Shaping a nanobody against a Helicobacter pylori YgjP-like protein

How does a binder cover a helical surface where greasy and charged side chains lie close together? The YgjP-like metallopeptidase domain-containing protein of Helicobacter pylori poses this problem with leucines, isoleucine and tyrosines set among lysines, arginines and acidic residues. Every structure and outcome here is computed, and none comes from measurement.

Target sequence: MHVHQKTSLKNRLKVLENYYRQVLREKIQTYINQYEKILNKSIQGFKIQKMKRIWGSCNIAKRALLFNLELAKAPSEGIEYVVVHELLHLKTRHHNEYLRDLLSLYLPNWQRAKASLKETYLERS

Starting nanobody: QVQLVESGGGVVQPGRSLRLSCAASGFTSDDLAMGWYRQAPGKQRELVASIIILVDRTNYADSVKGRFTISRDNSKNTMYLQMNSLKPEDTAVYYCARSVLLYYSGGELKLYWGQGTQVTVSS

Co-folded model of the target and the binder:
């Protein structure tokens, strides 16, 4: 039954993807809990999606975050960087050197963490 | 009217020490973090050391670990940077900064800066 074997492989790959999604979700939630305390700010929630060009984004009005599933391949310091970067976007209307200075204050080695993301195939700053 | 004032800069020989101070006044908001930055001529401003207040965590740039120590005295509303084993590459203007949560502006994080103090390490 070629159709059954093809369907079974597709289902097995989906289960593996869901496992990686759940592992990533737990890591992101841990960083969010930590930094919400540090920044004294809570979010409404976050989602994980497969995306082509960006590691994460924020909806300031909804206080909601979006993270790329490809972060599951990244080292924990790279995941931390993306989480902190998006959380700080919720706390400031500025997007230039001001955000860089804030990021440095809370995550002083952020350049190394950002560089670790380049090694995982998706090159978005 | 908030104010951060650095002091303790100067000219010293390599291998010597300096202690920078940052006195704060006029702050009525909750501080979330504080730190020291430095900027050498023609370079971007970089973080040297920070304190994350709510979790009492200190951070250091790799280039100063083991040589510099950040501390604070809350009774004097003052932050310090002890700089030991100074090197010529530590030459810069040093700035203190505070990250403050602006309660009334939707919870905006505001970064306040001092005027800077020059540190020169030269023979």
């Amino acid at each position: 039954m070629h159709v059954h074997q093809k369907t079974s492989l597709k289902n097995r790959l989906k289960v593996l993807e869901n496992y990686y999604r759940q592992v990533l979700r737990e890591k992101i939630q841990t960083y969010i809990n930590q930094y919400e305390k540090i920044l004294n700010k809570s979010i409404q929630g976050f989602k994980i999606q497969k995306m082509k060009r960006i590691w994460g984004s924020c909806n300031i009005a909804k206080r909601a975050l979006l993270f790329n599933l490809e972060l599951a391949k990244a080292p924990s310091e790279g995941i931390e960087y993306v989480v902190v970067h998006e959380l700080l976007h919720l706390k400031t209307r500025h997007h230039n050197e001001y955000l860089r200075d804030l990021l440095s204050l809370y995550l002083p080695n952020w350049q190394r963490a950002k560089a670790s993301l380049k090694e995982t195939y998706l090159e978005r700053s | 009217q908030v104010q951060l004032v650095e002091s303790g800069g100067g000219v010293v020989q390599p291998g010597r020490s300096l202690r920078l101070s940052c006195a704060a006044s006029g702050f009525t908001s909750d501080d979330l973090a504080m730190g020291w930055y430095r900027q050498a001529p023609g370079k971007q401003r970089e973080l040297v050391a920070s304190i994350i207040i709510l979790v009492d965590r200190t951070n250091y740039a790799d280039s100063v670990k083991g040589r510099f120590t950040i501390s604070r005295d809350n009774s004097k509303n003052t932050m310090y940077l002890q700089m030991n084993s100074l090197k010529p590459e530590d030459t810069a203007v040093y700035y203190c900064a505070r990250s403050v949560l602006l309660y009334y502006s939707g919870g905006e994080l505001k970064l306040y800066w001092g005027q800077g103090t020059q540190v020169t390490v030269s023979s």

Numbering is sequential along each chain, with no antibody scheme. Initially, binder A33, Y37, L47, S50 and I52 gather around target L105 and Y106, while binder R45 and D62 form salt bridges with target D101 and R112, respectively. Each mutant is compared with the parent sequence, meaning the best design so far.

Q: Binder G35, in CDR1, only grazes target L105. What does G35W do?

A: It is predicted to diminish binding sharply. No reliable complex emerges, probably because a bulky indole cannot fit where glycine sits.

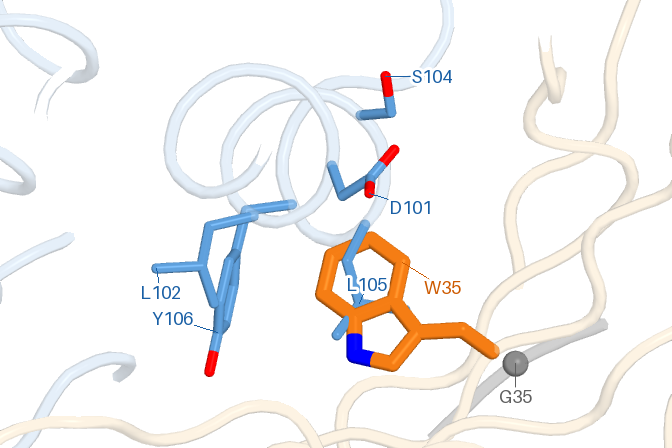
G35W laid onto the parent pose near target L102, L105 and Y106, with the old residue gray, the new orange and the target blue. The close-ups each come from a single predicted structure, whose polar contacts are dashed; the description keeps to bonds found in a majority of the models.

Q: Binder K110, in CDR3, brushes target Y98. How does K110Y fare?

A: Predicted binding is about the same. Tyrosine also just brushes Y98, suggesting a peripheral position. The parent sequence stays.

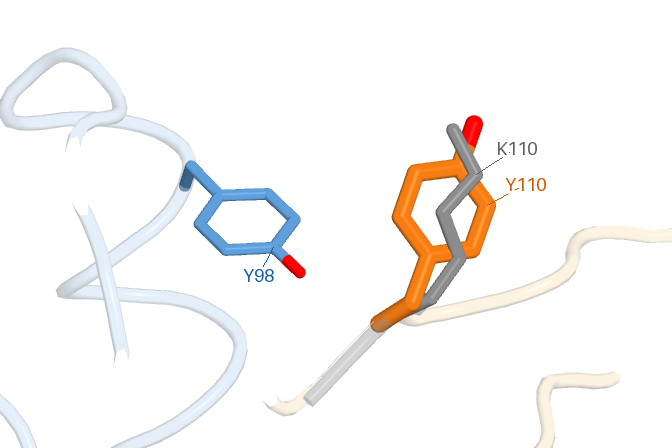
K110Y beside target Y98.

Q: Binder R57, in CDR2, skims target Q34, Y35, I38 and Y106. What follows from R57K?

A: It is expected to make little difference and is not kept. Lysine finds no lasting contact, so arginine's light touches probably contribute little.

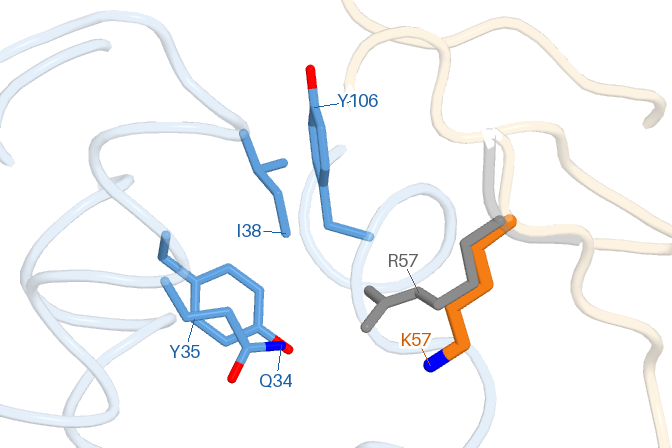
R57K with target Q34, Y35, I38 and Y106.

Q: Binder N59, in CDR2, rests against target P108. What about N59M?

A: Predicted binding hardly moves, so N59 stays. Methionine reaches target Y106 as well as P108, and the backbones of binder Y60 and D62 gain hydrogen bonds to target N109. These contacts leave the flat result unexplained.

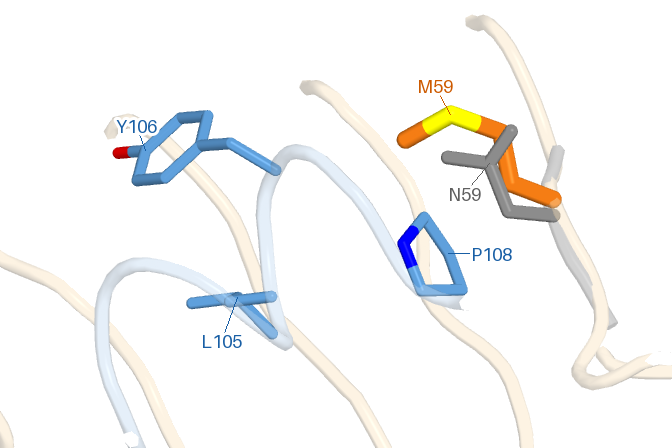
N59M near target Y106 and P108.

Q: Binder L32, in CDR1, leans on target L39. How does L32T compare?

A: This mutant is predicted to bind about equally well and is set aside. Threonine hydrogen-bonds to target Y106 while binder L109 takes over the L39 contact, perhaps an even trade.

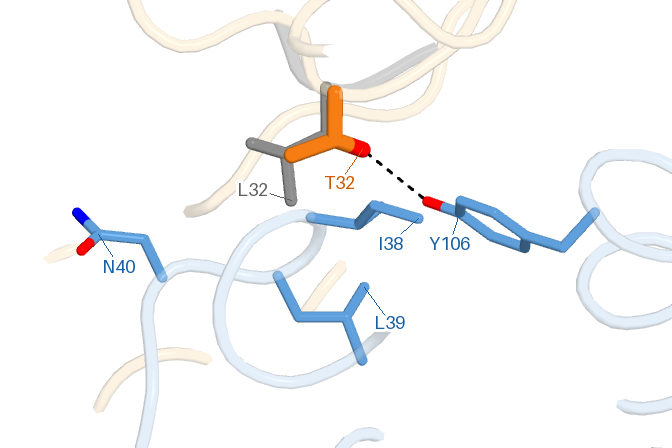
L32T near target L39 and Y106.

Q: Binder L111, in CDR3, lies against target Y98, D101 and L102, with a backbone hydrogen bond to Y98. What happens with L111W?

A: It is predicted to bind much worse. The nanobody cannot be placed with confidence, and a likely reason is that tryptophan overfills the space leucine occupies.

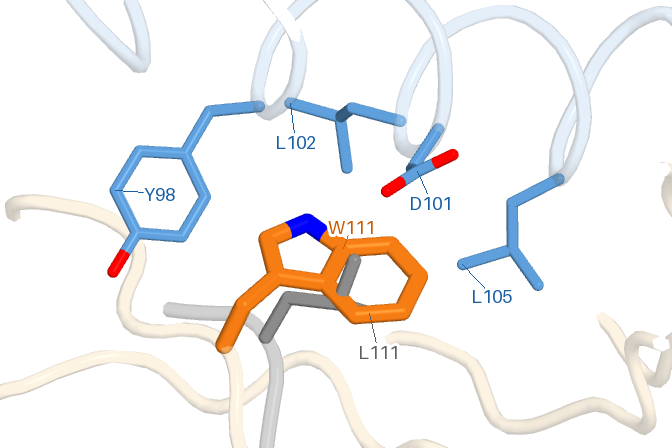
L111W with target Y98, D101 and L102.

Q: Binder S50, in CDR2, sits against target L105 and hydrogen-bonds to its backbone. What is the effect of S50Y?

A: It is expected to hurt badly, leaving no dependable pose. Tyrosine carries its hydroxyl much farther out, so it probably loses the bond and crowds the helix.

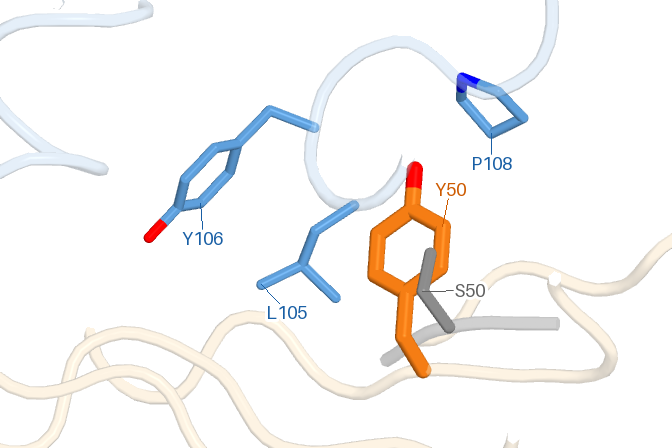
S50Y near target L105, Y106 and P108.

Q: Binder L109, in CDR3, contacts target K91 and L102, and its backbone hydrogen-bonds to target K91 and Y98. What does L109D do?

A: It is predicted to improve binding and enters the parent sequence. Aspartate forms a salt bridge with K91, and the binder Y60 backbone bonds to target N109. The charge pairing plausibly outweighs the losses, which include the old backbone bonds, binder L32's packing, and hydrogen bonds from binder S99 and L111.

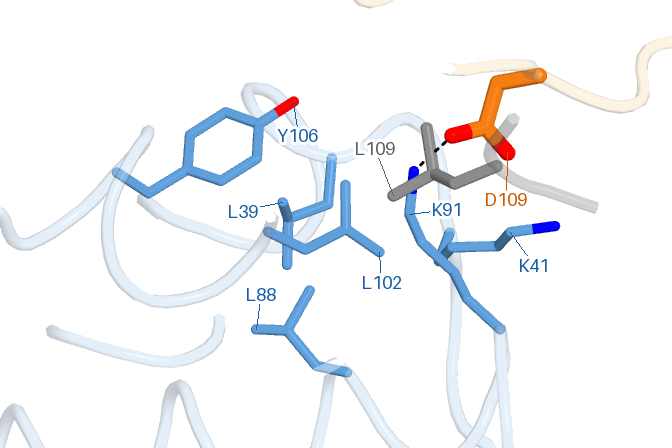
L109D with target K41, K91 and L102.

Q: With D109 in place, binder G35 still grazes target L105. How does G35F fare?

A: It is predicted to impair binding severely, with no trustworthy complex. As with tryptophan, the ring probably holds the two surfaces apart.

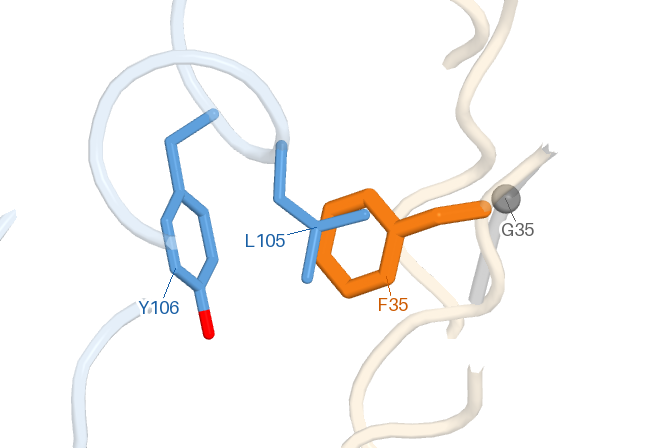
G35F laid onto the parent pose near target L105 and Y106.

Q: Binder M34, in CDR1, has only glancing contact with target L105. What about M34A?

A: Predicted binding is essentially unchanged, and M34 stays. Alanine keeps the faint contact, although binder Y60 loses its bond to target N109. Methionine's length seems to add little to the interface.

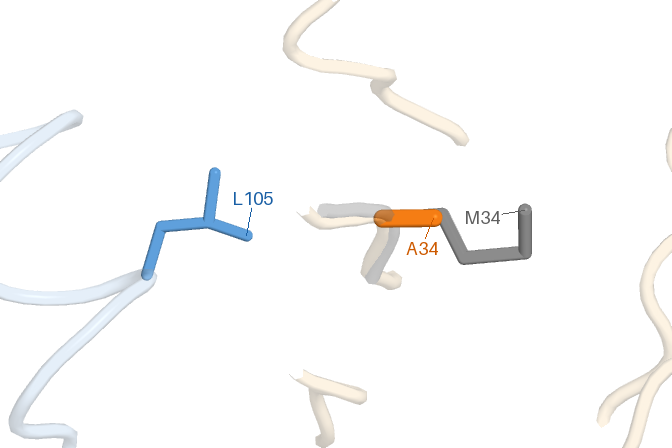
M34A beside target L105.

Q: Binder N59 still rests on target P108. What follows from N59L?

A: It is predicted to boost binding, so the parent sequence becomes L109D+N59L. Leucine lies against both target Y106 and P108, nonpolar surfaces that suit it. Methionine reaches the same pair without benefit, so leucine's branched, less flexible shape may matter, though the two mutants also differ at binder position 109.

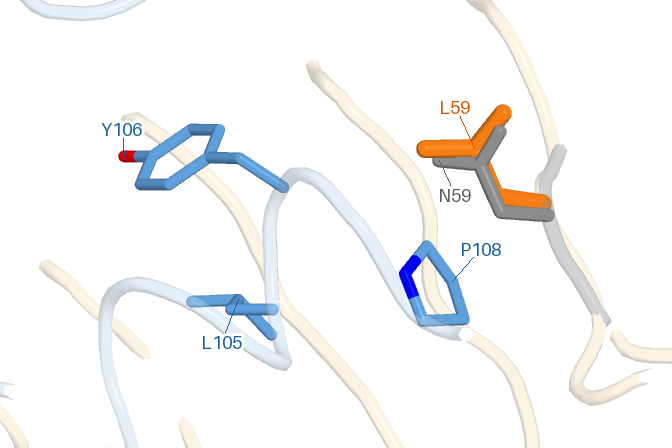
N59L near target Y106 and P108.

Q: Binder S50 retains its packing and hydrogen bond with target L105. How does S50Y behave in this parent sequence?

A: Again it is predicted to bind far worse, with no credible pose. The accepted changes apparently make no room for the ring.

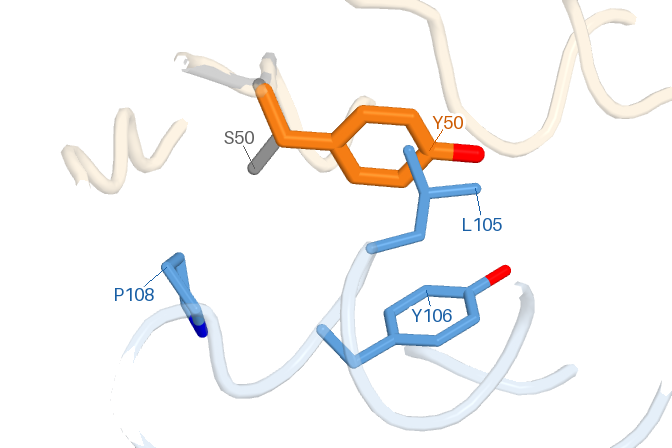
S50Y laid onto the parent pose near target L105, Y106 and P108.

Q: Binder D109 lies against target K91 in a salt bridge. What does D109R do?

A: It is expected to hurt. Arginine hydrogen-bonds to the target L39 backbone and restores contacts with target Y98 and L102, but it loses the salt bridge and brings positive charge near target K41. The charge mismatch probably dominates.

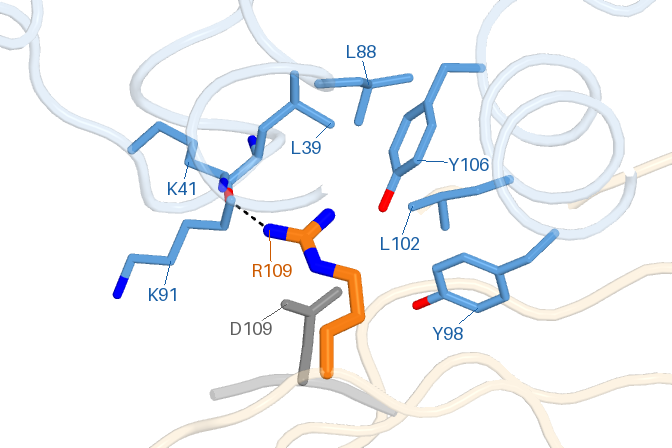
D109R with target L39, K41 and K91.

Q: Binder L59 spans target Y106 and P108. How does L59W compare?

A: It is predicted to diminish binding greatly. Tryptophan keeps only P108, binder Y37 loses its packing on target D101 and L105, and binder S50 loses its hydrogen bond. The large ring seems to displace the central interface, and gains at binder S99 and L111 do not compensate.

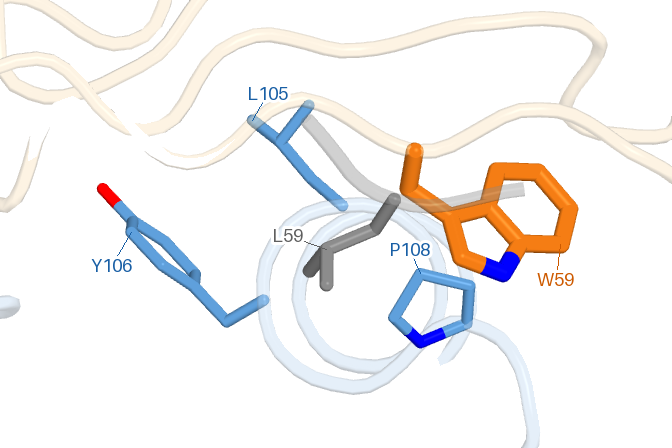
L59W near target L105, Y106 and P108.

Q: Binder S99, in CDR3, now only skims target L102, L105 and Y106. What happens with S99H?

A: It is expected to help and joins the parent sequence. Histidine presses against L102 and Y106 and hydrogen-bonds to Y106, probably filling spare room with a polar ring. Binder L111 regains target L102, binder L54 replaces V55 against target I38, and binder D109 switches its salt bridge from target K91 to K41.

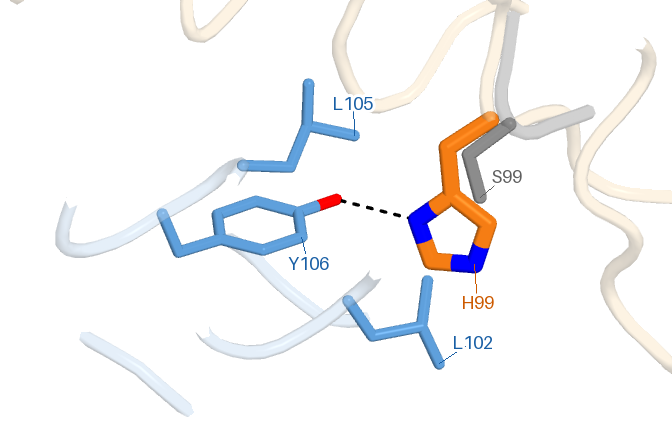
S99H with target L102, L105 and Y106.

Q: Binder V55, in CDR2, now has no stable contact with the target. What about V55I?

A: Predicted binding stays level, and V55 remains. Isoleucine grazes target I38 as binder L54 leaves it, and binder D109 regains its bridge to target K91. These shifts may cancel.

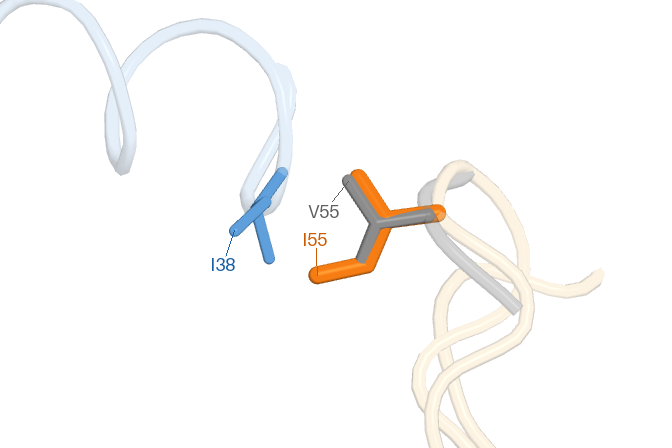
V55I beside target I38.

Q: Binder I52, in CDR2, nestles against target I38 and Y106. How does I52L fare?

A: It is predicted to bind about as well and is not kept. Leucine holds both contacts, suggesting that either isomer fits. Binder L54 and V55 rearrange their contacts, and binder D109 loses its bridge to target K41, without apparent net cost.

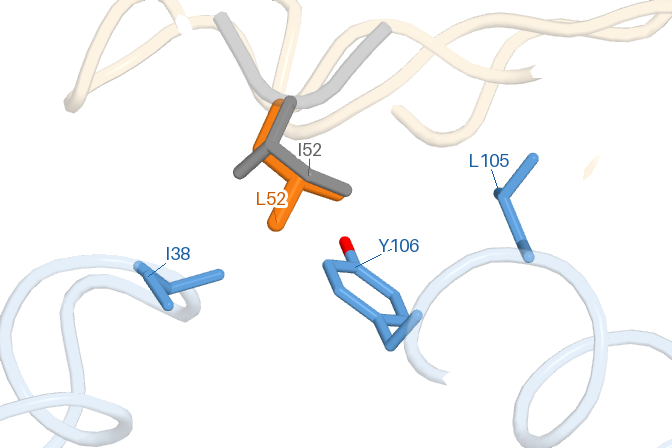
I52L with target I38 and Y106.

The best design is L109D+N59L+S99H, predicted to bind far better than the starting nanobody, with a confidently modelled interface.

Final sequence: QVQLVESGGGVVQPGRSLRLSCAASGFTSDDLAMGWYRQAPGKQRELVASIIILVDRTLYADSVKGRFTISRDNSKNTMYLQMNSLKPEDTAVYYCARHVLLYYSGGEDKLYWGQGTQVTVSS

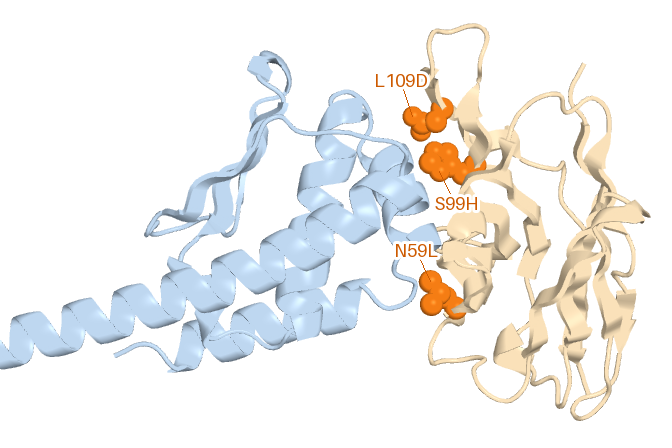
The final complex, with the target pale blue, the binder pale orange and the side chains of L109D+N59L+S99H as orange spheres.

The predictions favor a close fit around target L102, L105, Y106 and P108. Binder A33, Y37, L47 and S50 cover L105, and isoleucine or leucine at binder position 52 joins target I38 and Y106. In the binder, leucine suits positions 59 and 111, while histidine at 99 offers both packing and a hydrogen bond.

Around this patch, the models favor complementary charges: binder R45 with target D101, binder D62 with target R112, and aspartate rather than leucine or arginine at binder position 109, near target K41 and K91. That aspartate's partner varies, so the positive neighborhood may matter more than any one salt bridge.

The predictions argue against large aromatic side chains at binder positions 35, 50, 59 and 111, with glycine preferred at 35 and serine at 50. The changes tried at binder positions 32, 34, 55, 57 and 110 are tolerated but bring no predicted gain.